The most distinctive residue at this site on endonuclease III from Desulfurellales is a loop arginine, which the starting 116-residue nanobody surrounded with aromatic and acidic side chains. All structures and binding effects described here were computed, not measured.

Target: MNQILERIKKHYPQPKLELNFSTPFELLVALVLSARCTDKLTNKITPKLFEIFPTPEALKEADYDELNELISSCSMHNTKAKNLIAIAKALCEYHNCKVPESLEELTKLPGIGRKTANIILSFGFGIPAVGVDTHVLRMANRLGISDSKKADVVEEEIKQKIPKEDWIVFYSGLILHGRHICKAKKPNCDECFLNDICPKIGVK

Starting nanobody: EVKLVESGGGLVQPGGSLRLSCAASGSIESLYVVGWYRQTPGKQRDLVADIESRGDTYYGDSVKGRFTISRDNTKNTVYLQMNSLKPEDTAVYYCYGIDNDQDEYWGQGTQVTVSS

This is the structural model for those sequences.
């Protein structure tokens, strides 16, 4: 475990998402849009969306039909448009038009689950948290960190095995490594800096 | 690698029906989302409907209640049943898929024309 952590920190020293954002609010919006969509598609939509609706104050006043059309290439765009407006209204009514820094308050927002809330805390605010997406789950299984298919179980097992100060850089590194090297269909073990210590559980 | 091929497009009268098929050359089960986009000239591609691997479906507002998406993993195919067709449904329809590596797969498109 310590060698895995140190190599991840060496090769992915700066936490990074593929989604484009400049504020915690932009991150929240991008994450809502990315459900059942690629980060690539989300990043095509968000420049114009953030130009028109850069803040909760702007988005709470959005016309549903206008917003829905802007995001019409996203899966679930009708639901996402309704949720985004409802989220913006809730942020302004209960949180002074700011994204809350609490897992509990974030998960009360429409369409915001535990994974998304953890990503907002970590990448939006630098608050120690672990967001378990499909890449993190796959990497944790292949590396023998967890044998669970349940994101909440994987999250807890990572938290138990990784020092709190390293949670963000570790799970961010797992996302990046899973996306670019240890892919779902075709892991590139020949290019993997963990090859010599990886148990390769579920590989081949 | 997955290759997607559409079929079933054509010319139909308003109020008519068409069934689009999307056949996958690789396993369609490797795609966690498969669906249909449509595009009219000069506009971006709009999502029509999709279905995820667990069976959850989504429909755009303009087609909800008229179109039905389904998948048949044994035939490695996704279907779009289009009923009560309107002239505004005229477009090129593209099958698309997303795998667990976030790779996108697109078919070459099939024309649907709704005209009297």
């Amino acid at each position: 475990m310590n060698q895995i952590l140190e190599r991840i920190k060496k090769h992915y020293p700066q936490p990074k998402l593929e989604l484009n954002f400049s504020t915690p609010f932009e991150l929240l919006v991008a994450l809502v849009l990315s459900a059942r969509c690629t980060d690539k598609l989300t990043n095509k939509i968000t420049p114009k969306l953030f130009e028109i609706f850069p803040t909760p104050e702007a988005l709470k006043e959005a016309d549903y039909d206008e917003l829905n059309e802007l995001i019409s290439s996203c899966s679930m765009h009708n639901t996402k448009a309704k949720n985004l407006i409802a989220i913006a209204k809730a942020l302004c009514e209960y949180h002074n038009c700011k994204v809350p820094e609490s897992l509990e308050e974030l998960t009360k927002l429409p369409g915001i689950g535990r994974k998304t809330a953890n990503i907002i805390l970590s990448f939006g605010f630098g608050i120690p948290a672990v967001g378990v997406d499909t890449h993190v789950l796959r990497m944790a299984n292949r590396l023998g960190i967890s044998d669970s298919k349940k994101a909440d179980v994987v999250e807890e097992e990572i938290k138990q095995k990784i020092p709190k100060e390293d949670w963000i850089v570790f799970y961010s590194g797992l996302i990046l490594h899973g996306r670019h090297i240890c892919k779902a269909k075709k892991p590139n073990c020949d290019e993997c800096f963990l090859n010599d210590i990886c148990p390769k559980i579920g590989v081949k | 690698e997955v290759k997607l091929v559409e079929s079933g497009g054509g010319l139909v009268q308003p109020g008519g029906s068409l069934r689009l098929s999307c056949a996958a050359s690789g396993s369609i089960e490797s795609l966690y989302v498969v669906g249909w986009y449509r595009q009219t000239p000069g506009k971006q591609r709009d999502l029509v409907a999709d279905i995820e691997s667990r069976g959850d479906t989504y429909y755009g507002d303009s087609v909800k209640g008229r179109f039905t998406i389904s998948r048949d993993n044994t035939k490695n195919t996704v279907y779009l049943q289009m009923n009560s067709l309107k002239p505004e449904d005229t477009a090129v329809y593209y099958c698309y898929g997303i795998d667990n590596d976030q790779d996108e797969y697109w078919g070459q498109g099939t024309q649907v024309t709704v005209s009297s």

Numbering is sequential along each chain, not an antibody scheme. That arginine is target R36, and all mutations are in the binder.

## Variant 1: D101V

D101 in CDR3 formed salt bridges with target R138 and K185 and touched K183 and A184. Under D101V, predicted binding was worse. No reliable pose emerged, perhaps because a branched hydrophobic side chain suited this basic patch poorly.

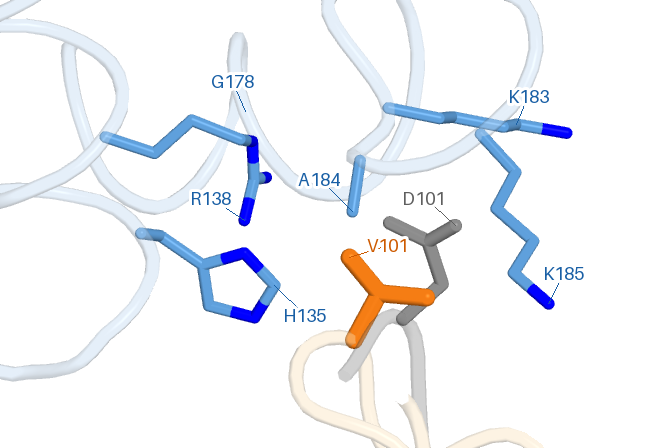
D101V near target R138, K183, A184 and K185, with the old side chain gray, the new one orange and the target blue. Dashes in these pictures mark polar contacts in a single prediction; the text follows the consensus of the predictions, so the two can differ.

## Variant 2: R54L, G55D, D56L, Y58F

In CDR2, R54 and G55 had no stable contacts, D56 made a backbone hydrogen bond with target R36, and Y58 lay against M76 and H77, hydrogen bonding to H77 and N78. Taken together, the mutations appeared to disfavor predicted binding. The pose was uncertain, leaving the cause unclear.

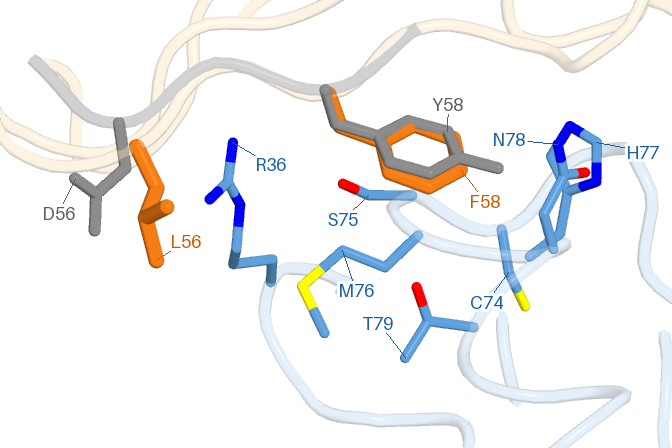
Y58F and D56L, overlaid on the earlier pose, near target R36 and C74 through T79.

## Variant 3: D99Q

D99 in CDR3 formed a salt bridge with target K185. With D99Q present, the binder's modelled hold loosened. No dependable pose was found, but losing the charge opposite the lysine was a plausible cause.

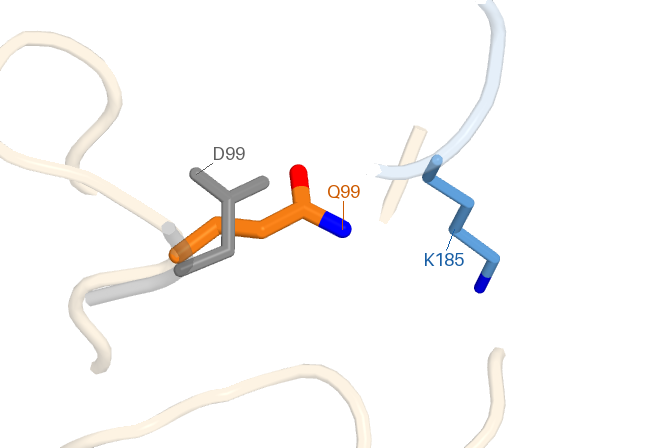
D99Q beside target K185.

## Variant 4: D50L, I98W, D99V, N100Q

D50 in CDR2 paired with target R36 and hydrogen bonded to S75. In CDR3, I98 rested on C37 and T38, D99 paired with K185, and N100 grazed the R138 area. Due to these mutations, the predicted interaction was severely undermined. The binder could not be placed reliably, possibly because hydrophobic residues had replaced charge partners.

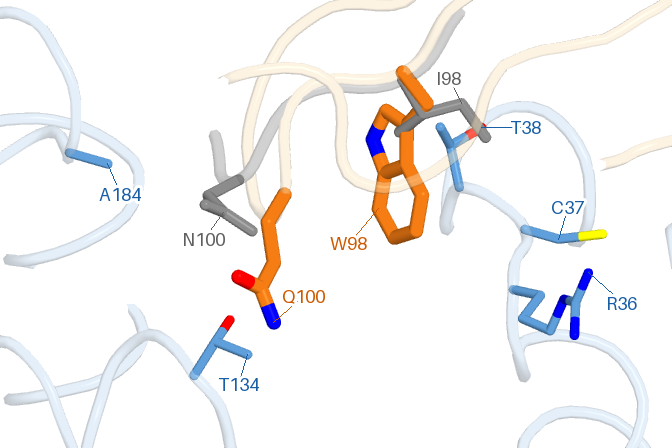
I98W and N100Q, overlaid on the earlier pose, near target R36, C37, T38, T134 and A184.

## Variant 5: Y32R

Y32 in CDR1 lay against target R36. The Y32R variant showed better predicted binding and became the running best. R32 only brushed R36 and C37, while binder D46 came near the like-charged target E69, so the contacts did not explain the gain.

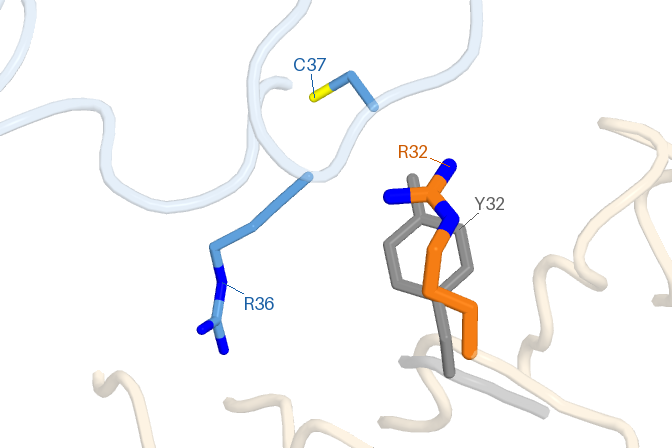
Y32R beside target R36 and C37.

## Variant 6: D50L, D56S, Y58G, D101S

D50 held target R36 and S75, D56 now grazed R36, Y58 covered M76 and H77, and D101 touched K183 and A184. The set greatly weakened predicted binding. No trustworthy pose remained; stripping acids and an aromatic ring together probably removed too much support.

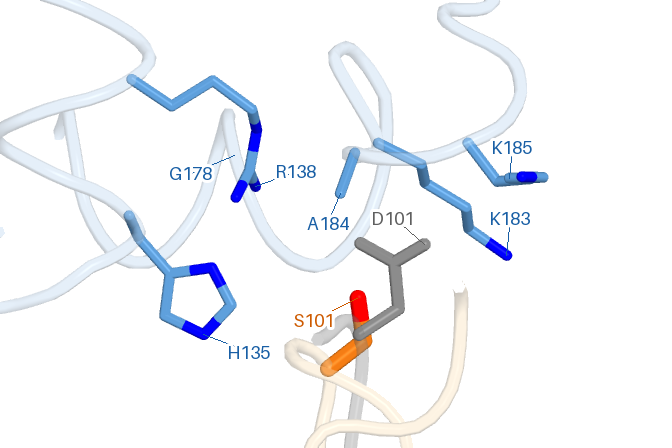
D101S, overlaid on the earlier pose, near target R138, K183, A184 and K185.

## Variant 7: R32K, D50E, I51R, N100L

D50 paired with target R36, while R32 and I51 only skimmed that arginine and N100 skimmed H135, R138 and A184. Under these mutations, predicted binding was much worse, with no settled pose. Adding an arginine near R36 may have caused repulsion, though I51R was not tested alone.

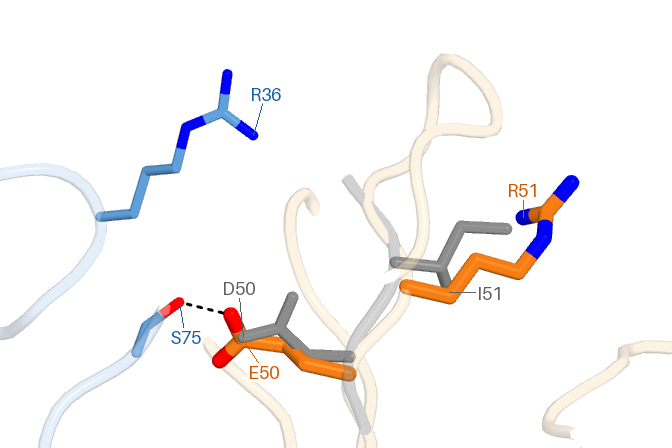
D50E and I51R near target R36 and S75.

## Variant 8: Y58Q, I98L, D101L, E104P

Y58 covered target M76 and H77, I98 met C37 and T38, D101 touched K183 and A184, and E104 in CDR3 hydrogen bonded to T38. Taken as a group, the mutations appeared to strongly disfavor modelled binding. The pose was unresolved. Proline could not have supplied the glutamate's side-chain hydrogen bond, one of several possible costs.

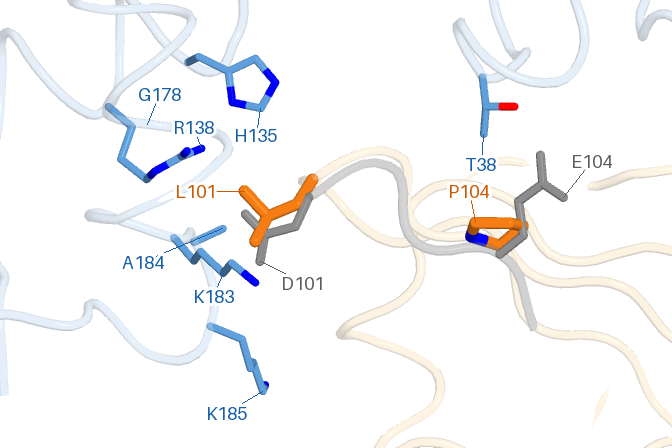
D101L and E104P, overlaid on the earlier pose, near target T38, R138 and K183 through K185.

## Variant 9: I28L, E52D, T57P, Y58F

I28 in CDR1 had no lasting contact. In CDR2, E52 formed a salt bridge with target R36, T57 grazed it, and Y58 hydrogen bonded to the H77 and N78 backbone. With these mutations present, the predicted hold tightened, giving a new running best.

D52 kept the salt bridge, F58 packed along S75 through N78, and L28 and P57 added no contacts. Binder R32 gained a hydrogen bond to the C37 backbone, while binder D46 moved away from E69 and lost a hydrogen bond to S72. The tyrosine hydroxyl seemed dispensable, although no single mutation could take the credit.

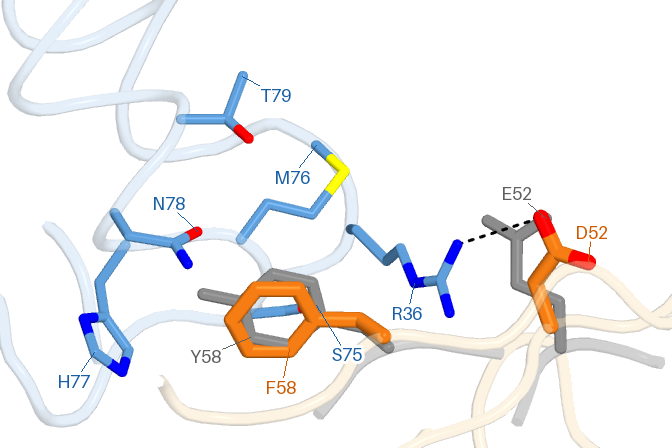
Y58F and E52D near target R36 and S75 through T79.

## Variant 10: R32F, D50E, D99R, Y105N

R32 bonded to the target C37 backbone, D50 held R36 and S75, D99 paired with K185, and Y105 in CDR3 grazed K185. Due to this set, the modelled interaction was badly undermined. No credible pose resulted; reversing the charge opposite K185 was one likely contributor.

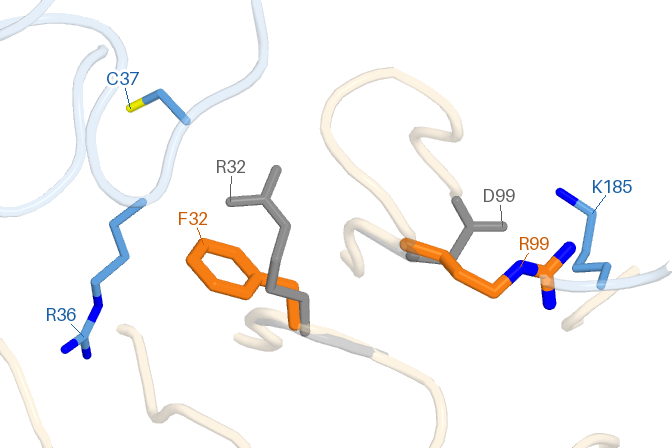
R32F and D99R, overlaid on the earlier pose, near target R36, C37 and K185.

## Variant 11: D50Q

D50 made a salt bridge and a backbone hydrogen bond with target R36, and also bonded to S75. The D50Q variant showed far poorer predicted binding and no reliable pose. Glutamine can hydrogen bond but is longer and neutral, suggesting that this spot needed the charge, the short reach, or both.

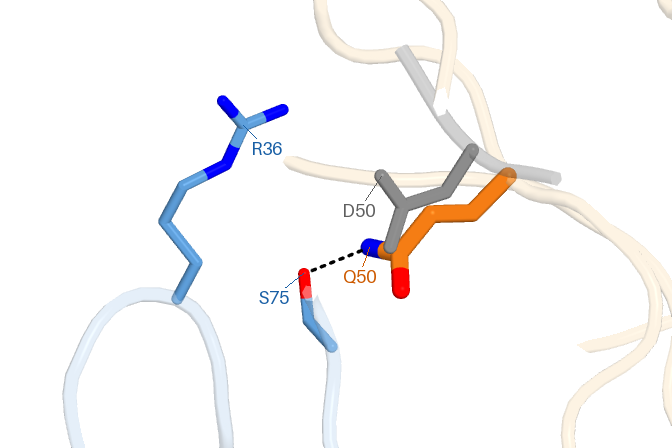
D50Q near target R36 and S75.

## Variant 12: P57T, I98V, D99P, D101G

P57 brushed target R36, I98 rested on C37 and T38, and D99 and D101 paired with K185. These mutations sharply weakened predicted binding, leaving the pose uncertain. Introducing proline and glycine while removing acids may have disturbed CDR3's shape and charge.

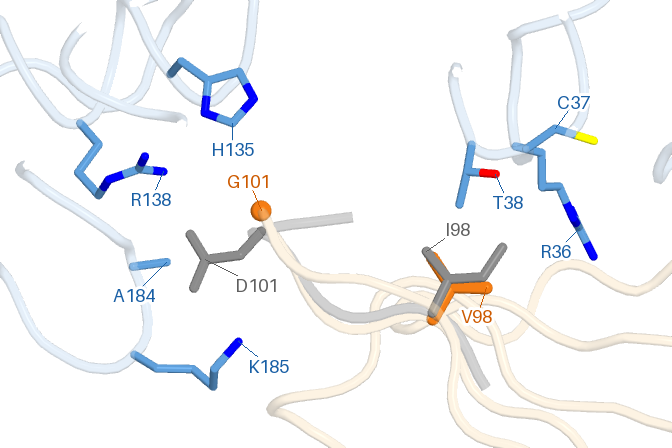
D101G and I98V, overlaid on the earlier pose, near target R36 through T38, R138 and K185.

## Variant 13: R54K, I98F, N100E, D103E

R54 had no stable contact. In CDR3, I98 met target C37 and T38, N100 grazed R138 and its neighbors, and D103 paired with K185. Under these mutations, predicted binding was better, and the variant became the running best.

F98 extended the packing to R36, and E100 formed a salt bridge with R138 and touched A184. K54 and E103 made no steady contact, R32 lost its bond to C37, and D101 lost some contact with A184 and K185. The larger ring and added acid plausibly outweighed these losses, though neither was isolated.

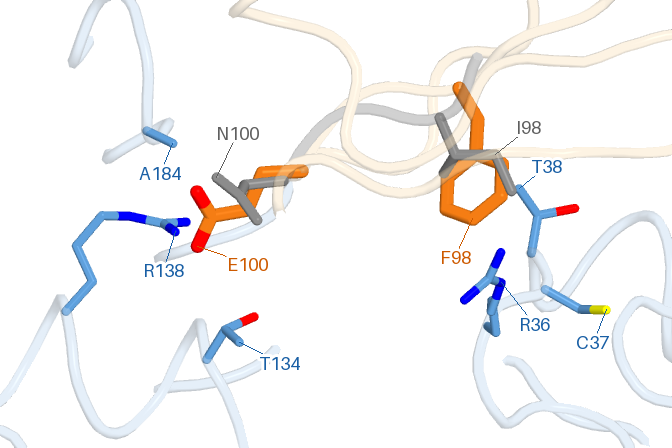
I98F and N100E near target R36 through T38, R138 and A184.

## Variant 14: L28I, D52E, F58Y, F98I

L28 had no lasting contact, D52 paired with target R36, F58 covered S75 through H77, and F98 covered R36 through T38. Taken together, these reversions appeared to strongly disfavor predicted binding. E52 kept its salt bridge and Y58 regained hydrogen bonds, but I98 no longer reached R36, and E100 lost its bridge to R138. Reduced packing may have outweighed the restored hydrogen bonds.

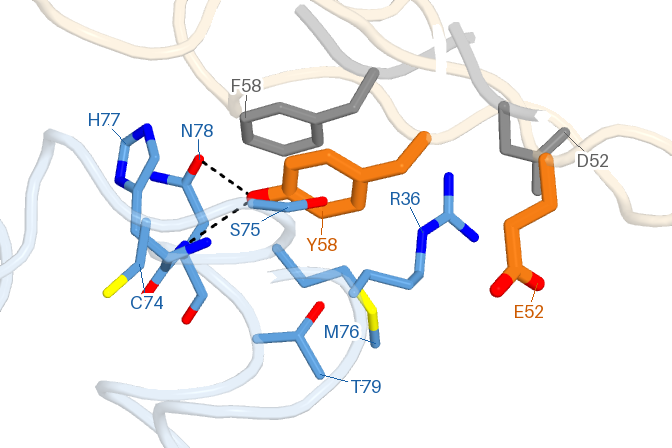
F58Y and D52E near target R36 and C74 through T79.

## Variant 15: L28I, R32Y, K54R, F98I

Of these residues, only F98 steadily touched the target, at R36 through T38. With these reversions present, the predicted hold loosened greatly. Y32 returned to R36, but I98 fell short of it, and binder Q102 lost its packing against D39. Undoing Y32R, earlier favorable alone, may have compounded the loss of the F98 ring.

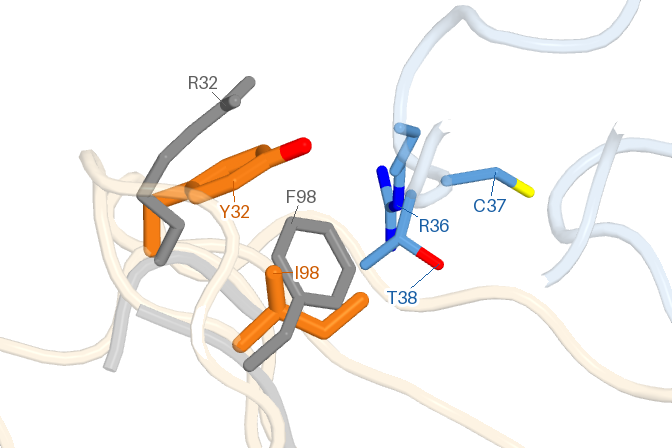
F98I and R32Y near target R36, C37 and T38.

## Variant 16: D56S, F58Y, F98I, E103D

D56 made a backbone hydrogen bond with target R36, F58 covered S75 through H77, F98 covered R36 through T38, and E103 had no stable partner. Due to these mutations, the predicted interaction was undermined. S56 kept the backbone bond, Y58 bonded to H77 and N78, and D103 and D99 paired with K185. However, I98 missed R36 and D101 lost its bridge to R138, so the K185 pairings apparently could not compensate.

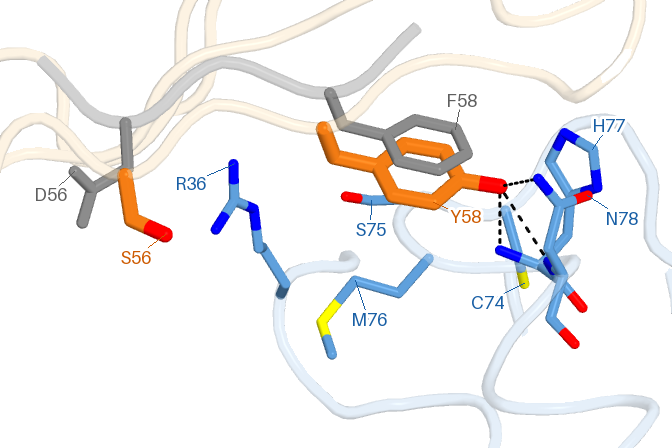
F58Y and D56S near target R36 and C74 through N78.

## Variant 17: D101G

D101 paired with target R138, touched K183 and bonded to the A184 backbone. The D101G variant showed essentially unchanged predicted binding, and the running best stayed in place. G101 only grazed R179 and H180, and E100 lost its contacts with R138 and A184. The contacts did not explain this tolerance; the rest of the interface may by then have been sufficient.

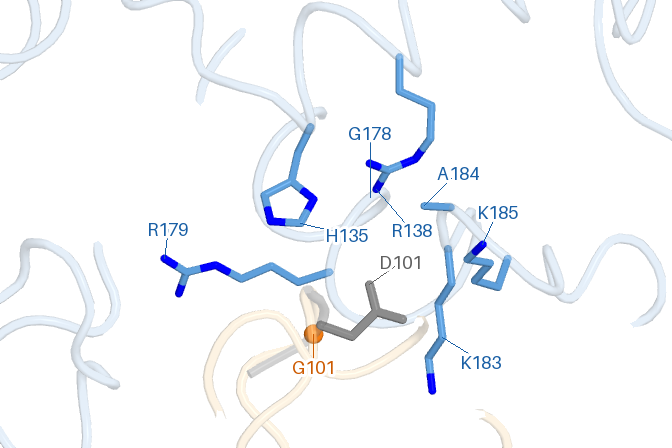
D101G near target R138, R179 and K183 through K185.

## Variant 18: S30I, D50E, F58W, Y96E

S30 in CDR1 grazed target K185, D50 held R36 and S75, F58 covered S75 through H77, and Y96 in CDR3 grazed T38. The set weakened predicted binding. E50 kept the aspartate's partners, W58 bonded to N78 but left S75, I30 still only grazed K185, and E96 made no steady contact. D56 lost its bond to R36 and D101 its bridge to R138, perhaps because the larger side chains shifted the fit.

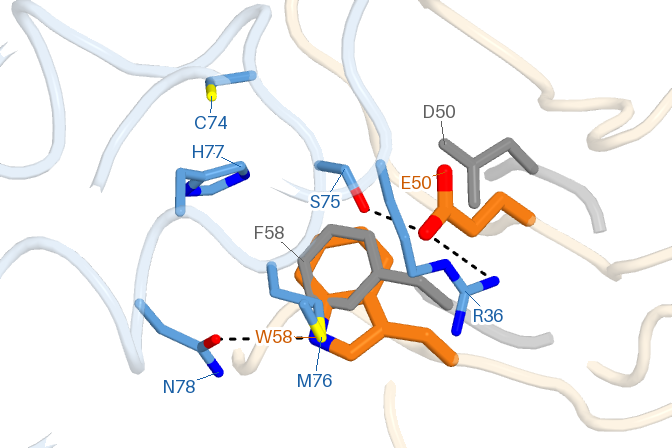
F58W and D50E near target R36 and C74 through N78.

## What the predictions favor

Variant 13 was the overall best, with a confidently modelled interface and far better predicted binding than the start. It carried I28L, Y32R, E52D, R54K, T57P, Y58F, I98F, N100E and D103E.

Final nanobody: EVKLVESGGGLVQPGGSLRLSCAASGSLESLRVVGWYRQTPGKQRDLVADIDSKGDPFYGDSVKGRFTISRDNTKNTVYLQMNSLKPEDTAVYYCYGFDEDQEEYWGQGTQVTVSS

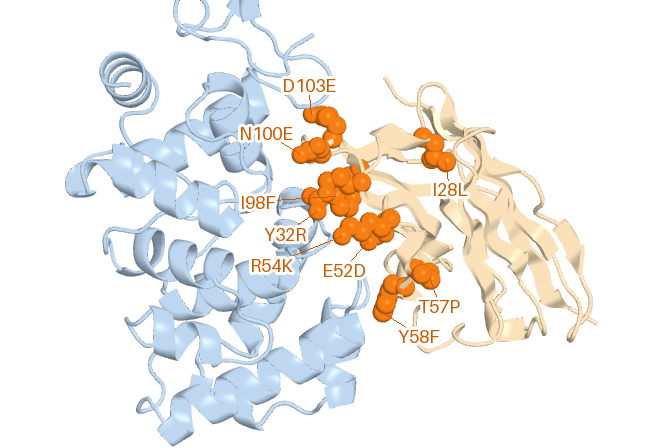
The whole final complex, with the target pale blue, the binder pale orange and side chains differing from the start as orange spheres.

The predictions favored acids around target R36, with aspartate at binder position 50 best supported and another at 52. They favored phenylalanine at 58 against S75 through H77 and at 98 against R36 through T38, although those rings were only changed alongside other mutations. Arginine beat tyrosine at 32 without an evident contact to explain it.

Framework Y37 and L47 supported the interface around target S73, while Q102 and E104 supplied hydrogen bonds at D39 and T38. The basic patch around R138 suited acids at 100 and 101, though glycine at 101 was tolerated in the best design. The changes to avoid were neutralizing D50, shrinking F98 and, at least in the starting design, removing the charge at 99 or putting valine at 101.